Fitting a nanobody to a clostridial DnaT-like protein

The target, a putative DnaT-like domain-containing protein from Clostridia, posed a problem of mixed chemistry. Its helices and loops placed greasy side chains beside charged ones, so a binder had to cover the former without leaving the latter short of water or a partner.

The target sequence was: MFKKGINSYLNLDEANELIDGIDTTGKWRELTDGERKQYLILATVHIDSLMLTSRKHSAEQILQFPRGRNSEVPRAVLMAQALEALTLSDTQAMQRISLREQGVTSIKLGNTSESYSDDSNSSSKQNNELKSKVAMSLMRPYMLGSAVMI

The starting nanobody was: EVQLVESGGGVVQPGGSLRLSCAASGFTSDLLVEYWYRQAAGIERELIASIADEGIIGYVDSVKGRFTISRDNSENTMYLQMNSLRAEDTGLYYCAKLVLSFSGDGGTIRLYFYWGQGTLVTVSS

Predicted complex (target, then binder):
Amino acid sequence: MFKKGINSYLNLDEANELIDGIDTTGKWRELTDGERKQYLILATVHIDSLMLTSRKHSAEQILQFPRGRNSEVPRAVLMAQALEALTLSDTQAMQRISLREQGVTSIKLGNTSESYSDDSNSSSKQNNELKSKVAMSLMRPYMLGSAVMI
Amino acid sequence: EVQLVESGGGVVQPGGSLRLSCAASGFTSDLLVEYWYRQAAGIERELIASIADEGIIGYVDSVKGRFTISRDNSENTMYLQMNSLRAEDTGLYYCAKLVLSFSGDGGTIRLYFYWGQGTLVTVSS
Repeated sequence: MFKKGINSYLNLDEANELIDGIDTTGKWRELTDGERKQYLILATVHIDSLMLTSRKHSAEQILQFPRGRNSEVPRAVLMAQALEALTLSDTQAMQRISLREQGVTSIKLGNTSESYSDDSNSSSKQNNELKSKVAMSLMRPYMLGSAVMI
Repeated sequence: EVQLVESGGGVVQPGGSLRLSCAASGFTSDLLVEYWYRQAAGIERELIASIADEGIIGYVDSVKGRFTISRDNSENTMYLQMNSLRAEDTGLYYCAKLVLSFSGDGGTIRLYFYWGQGTLVTVSS
């Protein structure tokens, strides 16, 4: 089930409007509605897993936003969900992120191989981060005083 | 032409205060978040404070309680009030803005991160 306010900040039409406006590759348009919904749900989980300042606006709300005295989900949070979902859906961008984080040592794909350096911190869970750097920048005001730099 | 210009830096003794300003001009786009960063010699820029479009404010732990970010929308100016300054606060202070820009057909959205040139703060006895 995909439902705004339950497992996504955006409904599908809202998300498509935002993502189509920023997707230079066109790959979001090639996805099925089911795939788009899965990436939007996952992006919501990523945002809600951040170390956020304040408390939920209402004890009865399911999602982490809105927060504190603000009764509405901030535009920055809506845009962050869209950007994170787009980044998660881009296979090439996700492959590059995963290889860099793992300190790529060696990959074999059929008859093709790639070599990469060993990086002991590549498999550690990075708490309090998003895959989209721009989405991360958007979320900074809502996060606890994290020492996450740059 | 978009510009961010910081001012108010200078030399102060430990325990002193400074007020930095970030004047913005030429912005015709929707603002999302404004930031203060600082850079000490030999290290990367670090975020120290942020203020979102709707006024929600974040600080890193090292400045919380000593620094106050504020914004005057009528003057397009953001401020950083720095109190109880310490030697480790010495550095080049930058303001930055993250904005949405809509291109001419109304269907394209661009995200831009703008930086000022910086203002120097020196805390020494």

All structures, and all verdicts on whether a change helped, hurt or left binding alone, were computed rather than measured. Changes were always made in the binder, and numbering ran sequentially along each chain.

The first variant, D30->S/S50->N/Y59->F, underperformed the start by a wide margin in silico. Binder D30 had formed a salt bridge with target R75, while S50 and Y59 had only grazed the target. The variant could not be placed reliably, leaving the cause open.

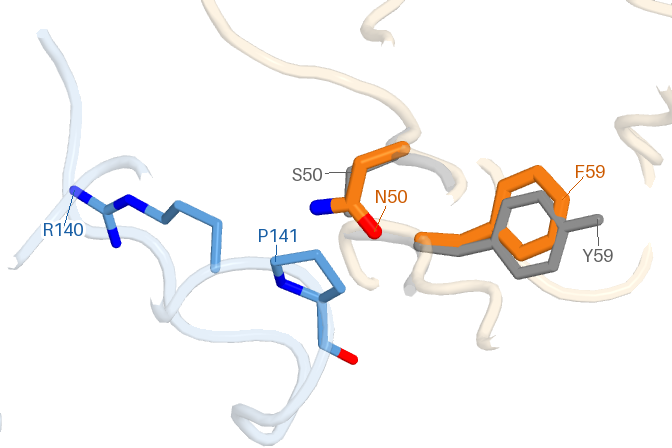
S50->N/Y59->F overlaid on the earlier pose near target R140 and P141, with old side chains gray, new ones orange and target residues blue. Each close-up shows one of several predicted models, with close polar atoms joined by dashes; a bond that most other predictions lack is treated as absent in the text.

With L31->Q/A52->F/L100->V, computed binding fell sharply. Binder L31 had made a backbone hydrogen bond to target R75, while A52 and L100 had rested on target P141 and M79, respectively. No dependable pose emerged, perhaps because a phenyl ring could not fit where alanine's methyl had sat.

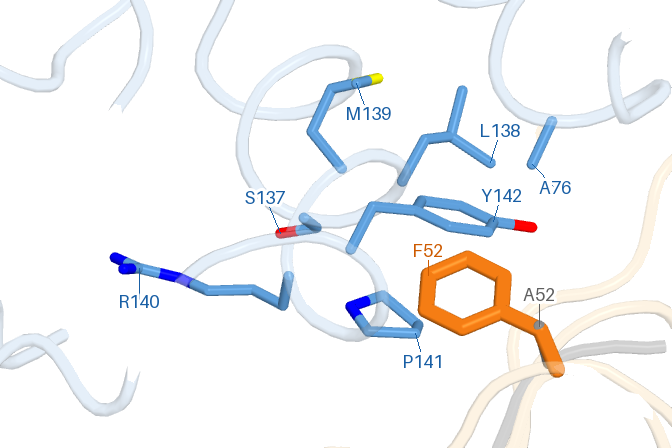
A52->F overlaid on the earlier pose, among target L138, P141 and Y142.

E54->D/I56->A/L100->Y was expected to enhance affinity greatly, and became the best design so far. In CDR2, the shorter D54 kept glutamate's contacts with target P74 and Y142 and added a hydrogen bond to target N70. Binder A56 stayed against target Y142 but left P141. In CDR3, Y100 exchanged leucine's packing on target M79 for a hydrogen bond to target R75.

The pose also shifted, bringing binder A52, Y112 and W115 against target Y142, R100 and I107, respectively. Better pairing of polar groups plausibly contributed, though no single change could be credited.

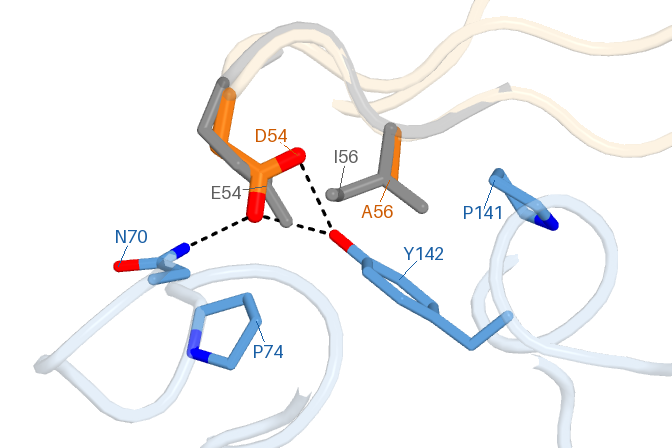
E54->D/I56->A near target N70, P74, P141 and Y142, with the old binder overlaid on the new pose.

Made on this new background, A52->M/D54->L/Y100->P underperformed badly in silico. It gave no trustworthy pose, but neither leucine nor proline had a side chain able to replace the hydrogen bonds to target N70, Y142 and R75. Methionine may also have crowded target P141 and Y142.

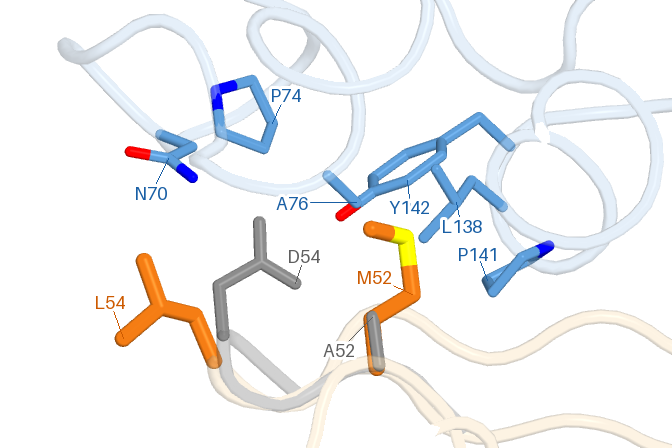
A52->M/D54->L overlaid on the earlier pose, beside target N70, P74, P141 and Y142.

Computed binding went down with L32->I/Y100->F/F113->M. Binder I32 kept target L138 and added A76. However, F100, lacking tyrosine's hydroxyl, lay on target M79 without bonding to R75. Binder M113 kept target L99 but lost target L109 and a backbone hydrogen bond with R100. The missing hydrogen bonds may have outweighed the new packing.

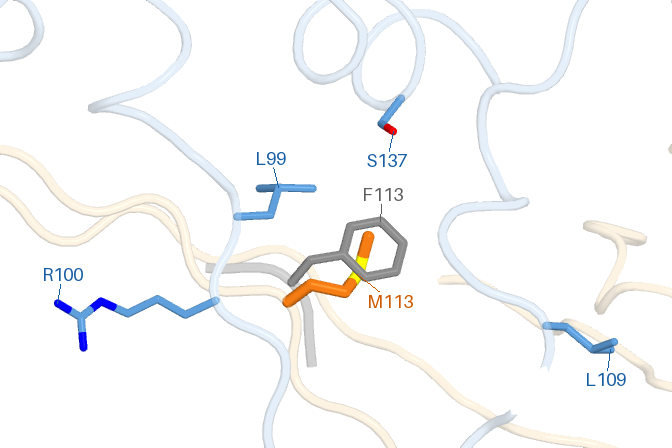
F113->M beside target L99, R100 and L109.

D30->E/F102->Y/R110->S outperformed the best design so far in silico and was carried forward. Binder D30 by then scarcely reached target R75, whereas glutamate, one methylene longer, formed a salt bridge. Serine at binder position 110 made no lasting contact but removed a positive charge near target R100. Either electrostatic change could have helped. Binder position 102 had no stable partner before or after.

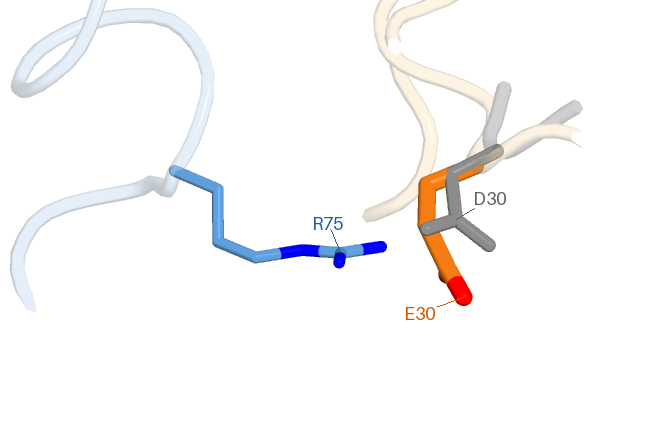
D30->E beside target R75.

L98->F/L111->W/Y112->D was expected to reduce affinity greatly. Binder F98 added target V134 to its L138 contact, and W111 spread from target I22 to L83, Q102 and V134. Yet D112 lost tyrosine's packing on target R100, the pose moved, and binder I109 lost its backbone hydrogen bond with target G21. The larger rings may have gained their contacts by displacing the loop.

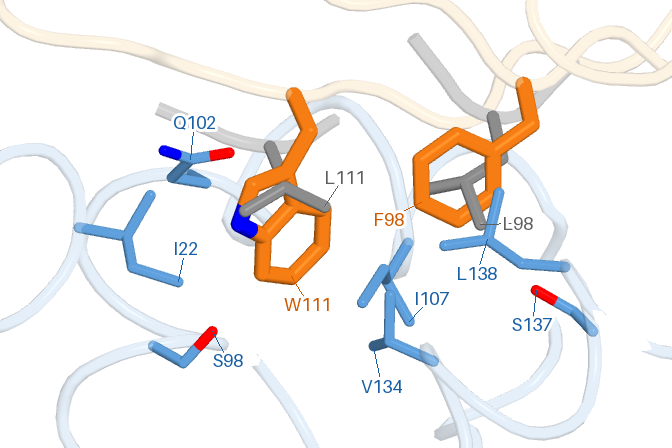
L98->F/L111->W among target I22, Q102, V134 and L138.

For I51->V/L111->M/F113->L, computed binding declined. Binder V51 remained marginal, and L113 preserved the contacts with target L99 and R100. Binder M111 left target I22 for M79, L83 and V134 and gained a backbone bond with target R100, while the shifted pose parted binder W115 from target E101. These exchanges did not clearly explain the decline.

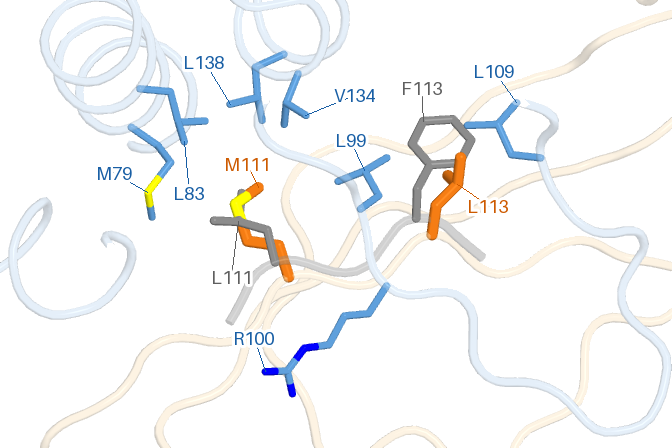
L111->M/F113->L near target M79, L83, L99, R100 and V134.

S50->Y/I57->V/Y112->F fell far short of the best design so far in silico. Binder Y50 added target R140 to serine's P141 contact, V57 stayed peripheral, and F112 still lay against target R100. The pose moved and binder W115 lost target E101, possibly because tyrosine needed more room than serine.

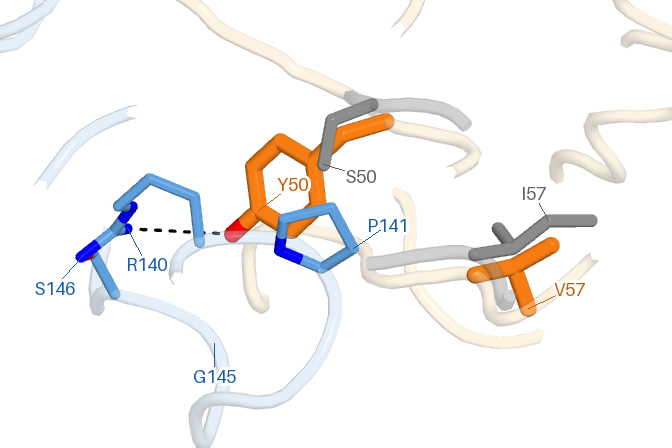
S50->Y/I57->V beside target R140, P141 and G145.

L111->Y/Y112->S/F113->D brought a steep drop in computed binding. Binder Y111 kept target I22 and added L83 and V134, but S112 and D113 no longer held target R100 and L99. As the pose shifted, binder Y114 and W115 also lost target Q102 and E101. Small polar side chains probably could not replace the broad aromatic surfaces along this stretch.

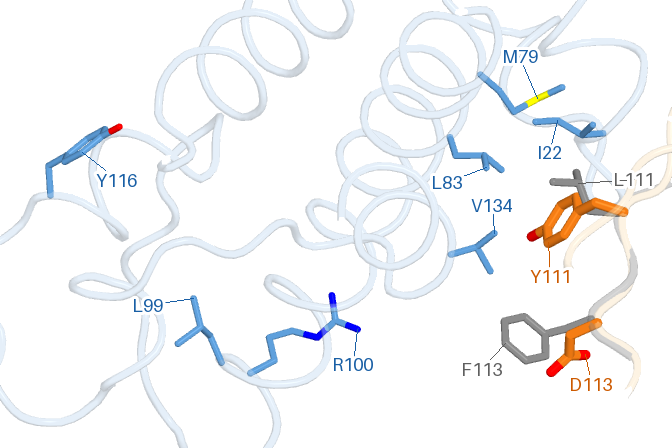
L111->Y/F113->D among target I22, L83, L99, R100 and V134.

A large loss of affinity was expected from D54->Y/A56->S/G58->T. Binder D54 had hydrogen-bonded to target N70 and Y142, A56 by then lay on both target P141 and Y142, and G58 had made only glancing contact. Trading a compact carboxylate for a bulky ring was a plausible cause, but there was no reliable pose to check.

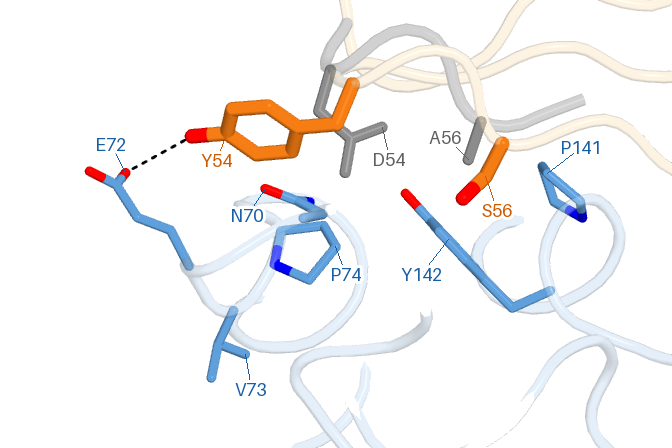
D54->Y/A56->S near target N70, P74, P141 and Y142.

A52->R/I57->L/Y59->L underperformed heavily in silico. Binder I57 and Y59 had hardly met the target, whereas A52 had nestled against the rings of target P141 and Y142. A long, charged arginine may not have fitted there, although the variant's placement remained uncertain.

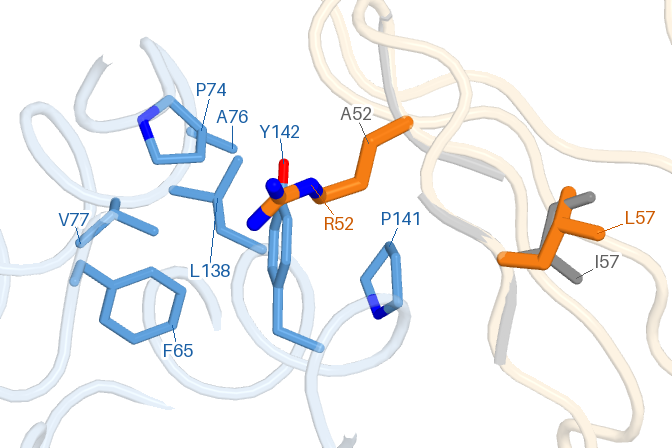
A52->R/I57->L overlaid on the earlier pose, near target P74, P141 and Y142.

Computed binding dropped far with S50->D/I109->L/Y114->F. Binder S50 had touched target P141, and Y114 target Q102. Binder I109 had covered target L18, G21 and I22, bonding backbone to backbone with G21. No convincing pose was found. A charge beside proline, or altered branching at binder position 109, might have been responsible.

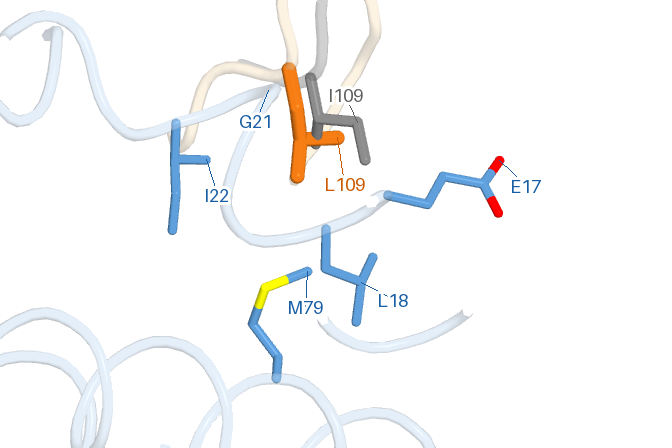
I109->L beside target L18, G21 and I22.

A52->D/L98->W/Y112->S was expected to reduce affinity markedly. Binder D52 and W98 kept their predecessors' packing and added hydrogen bonds to target Y142 and S137, respectively. In the shifted pose, however, binder D54 lost its bonds to target N70 and Y142, and S112 let go of target R100. The new bonds apparently did not repay those losses.

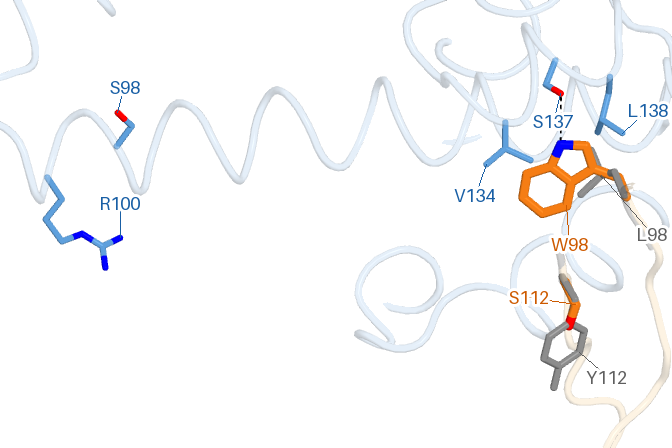
L98->W/Y112->S near target R100, V134, S137 and L138.

Y100->D/T108->Q/L111->W strongly underperformed in silico. Binder Y100 had both bonded to target R75 and, in the best design so far, leaned on M79. Binder L111 had touched target I22, and T108 had only brushed target G21. The variant had no credible pose. Aspartate could in principle pair with arginine, but probably could not replace the ring's packing, and tryptophan may have added too much bulk.

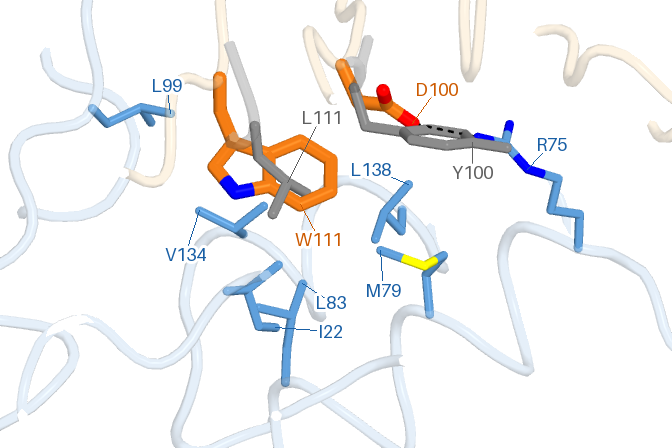
Y100->D/L111->W overlaid in close-up with target I22, R75 and M79.

The best design overall combined E54->D/I56->A/L100->Y with D30->E/F102->Y/R110->S. It far outperformed the start in silico, with a confidently predicted interface.

Its sequence was: EVQLVESGGGVVQPGGSLRLSCAASGFTSELLVEYWYRQAAGIERELIASIADDGAIGYVDSVKGRFTISRDNSENTMYLQMNSLRAEDTGLYYCAKLVYSYSGDGGTISLYFYWGQGTLVTVSS

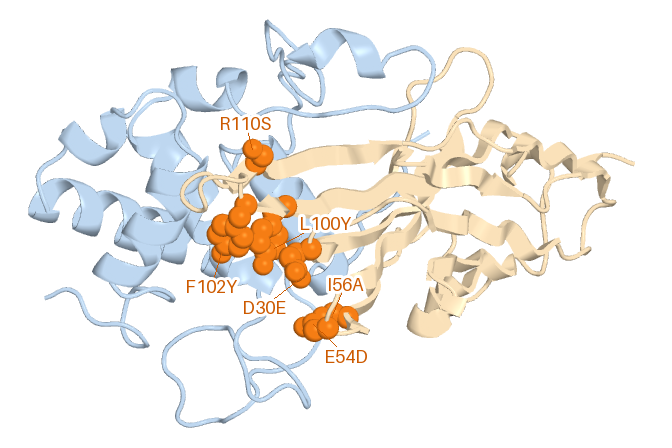
The final complex, with the target pale blue, the binder pale orange and side chains that differ from the start as orange spheres.

The predictions favored surrounding target R75 with acids at binder positions 30 and 53 and a tyrosine at 100. Against target P141 and Y142 they favored small binder residues, S50, A52 and A56, with D54 bonding to target N70 and Y142. Aliphatic binder residues covered the greasy patches: L32, V33 and L98 on target L138, and I109 and L111 on target I22. The binder's aromatic run, Y112 to W115, lay along target L99 to Q102, and backbone bonds to target G21 and R100 held CDR3.

Because changes always came in groups, the things to avoid remained inferences: bulk or charge at binder positions 50 and 52, large rings at 98 and 111, small polar residues at 112 and 113, and positive charge near target R100. Extra local contacts repeatedly failed to raise computed binding when established ones were lost.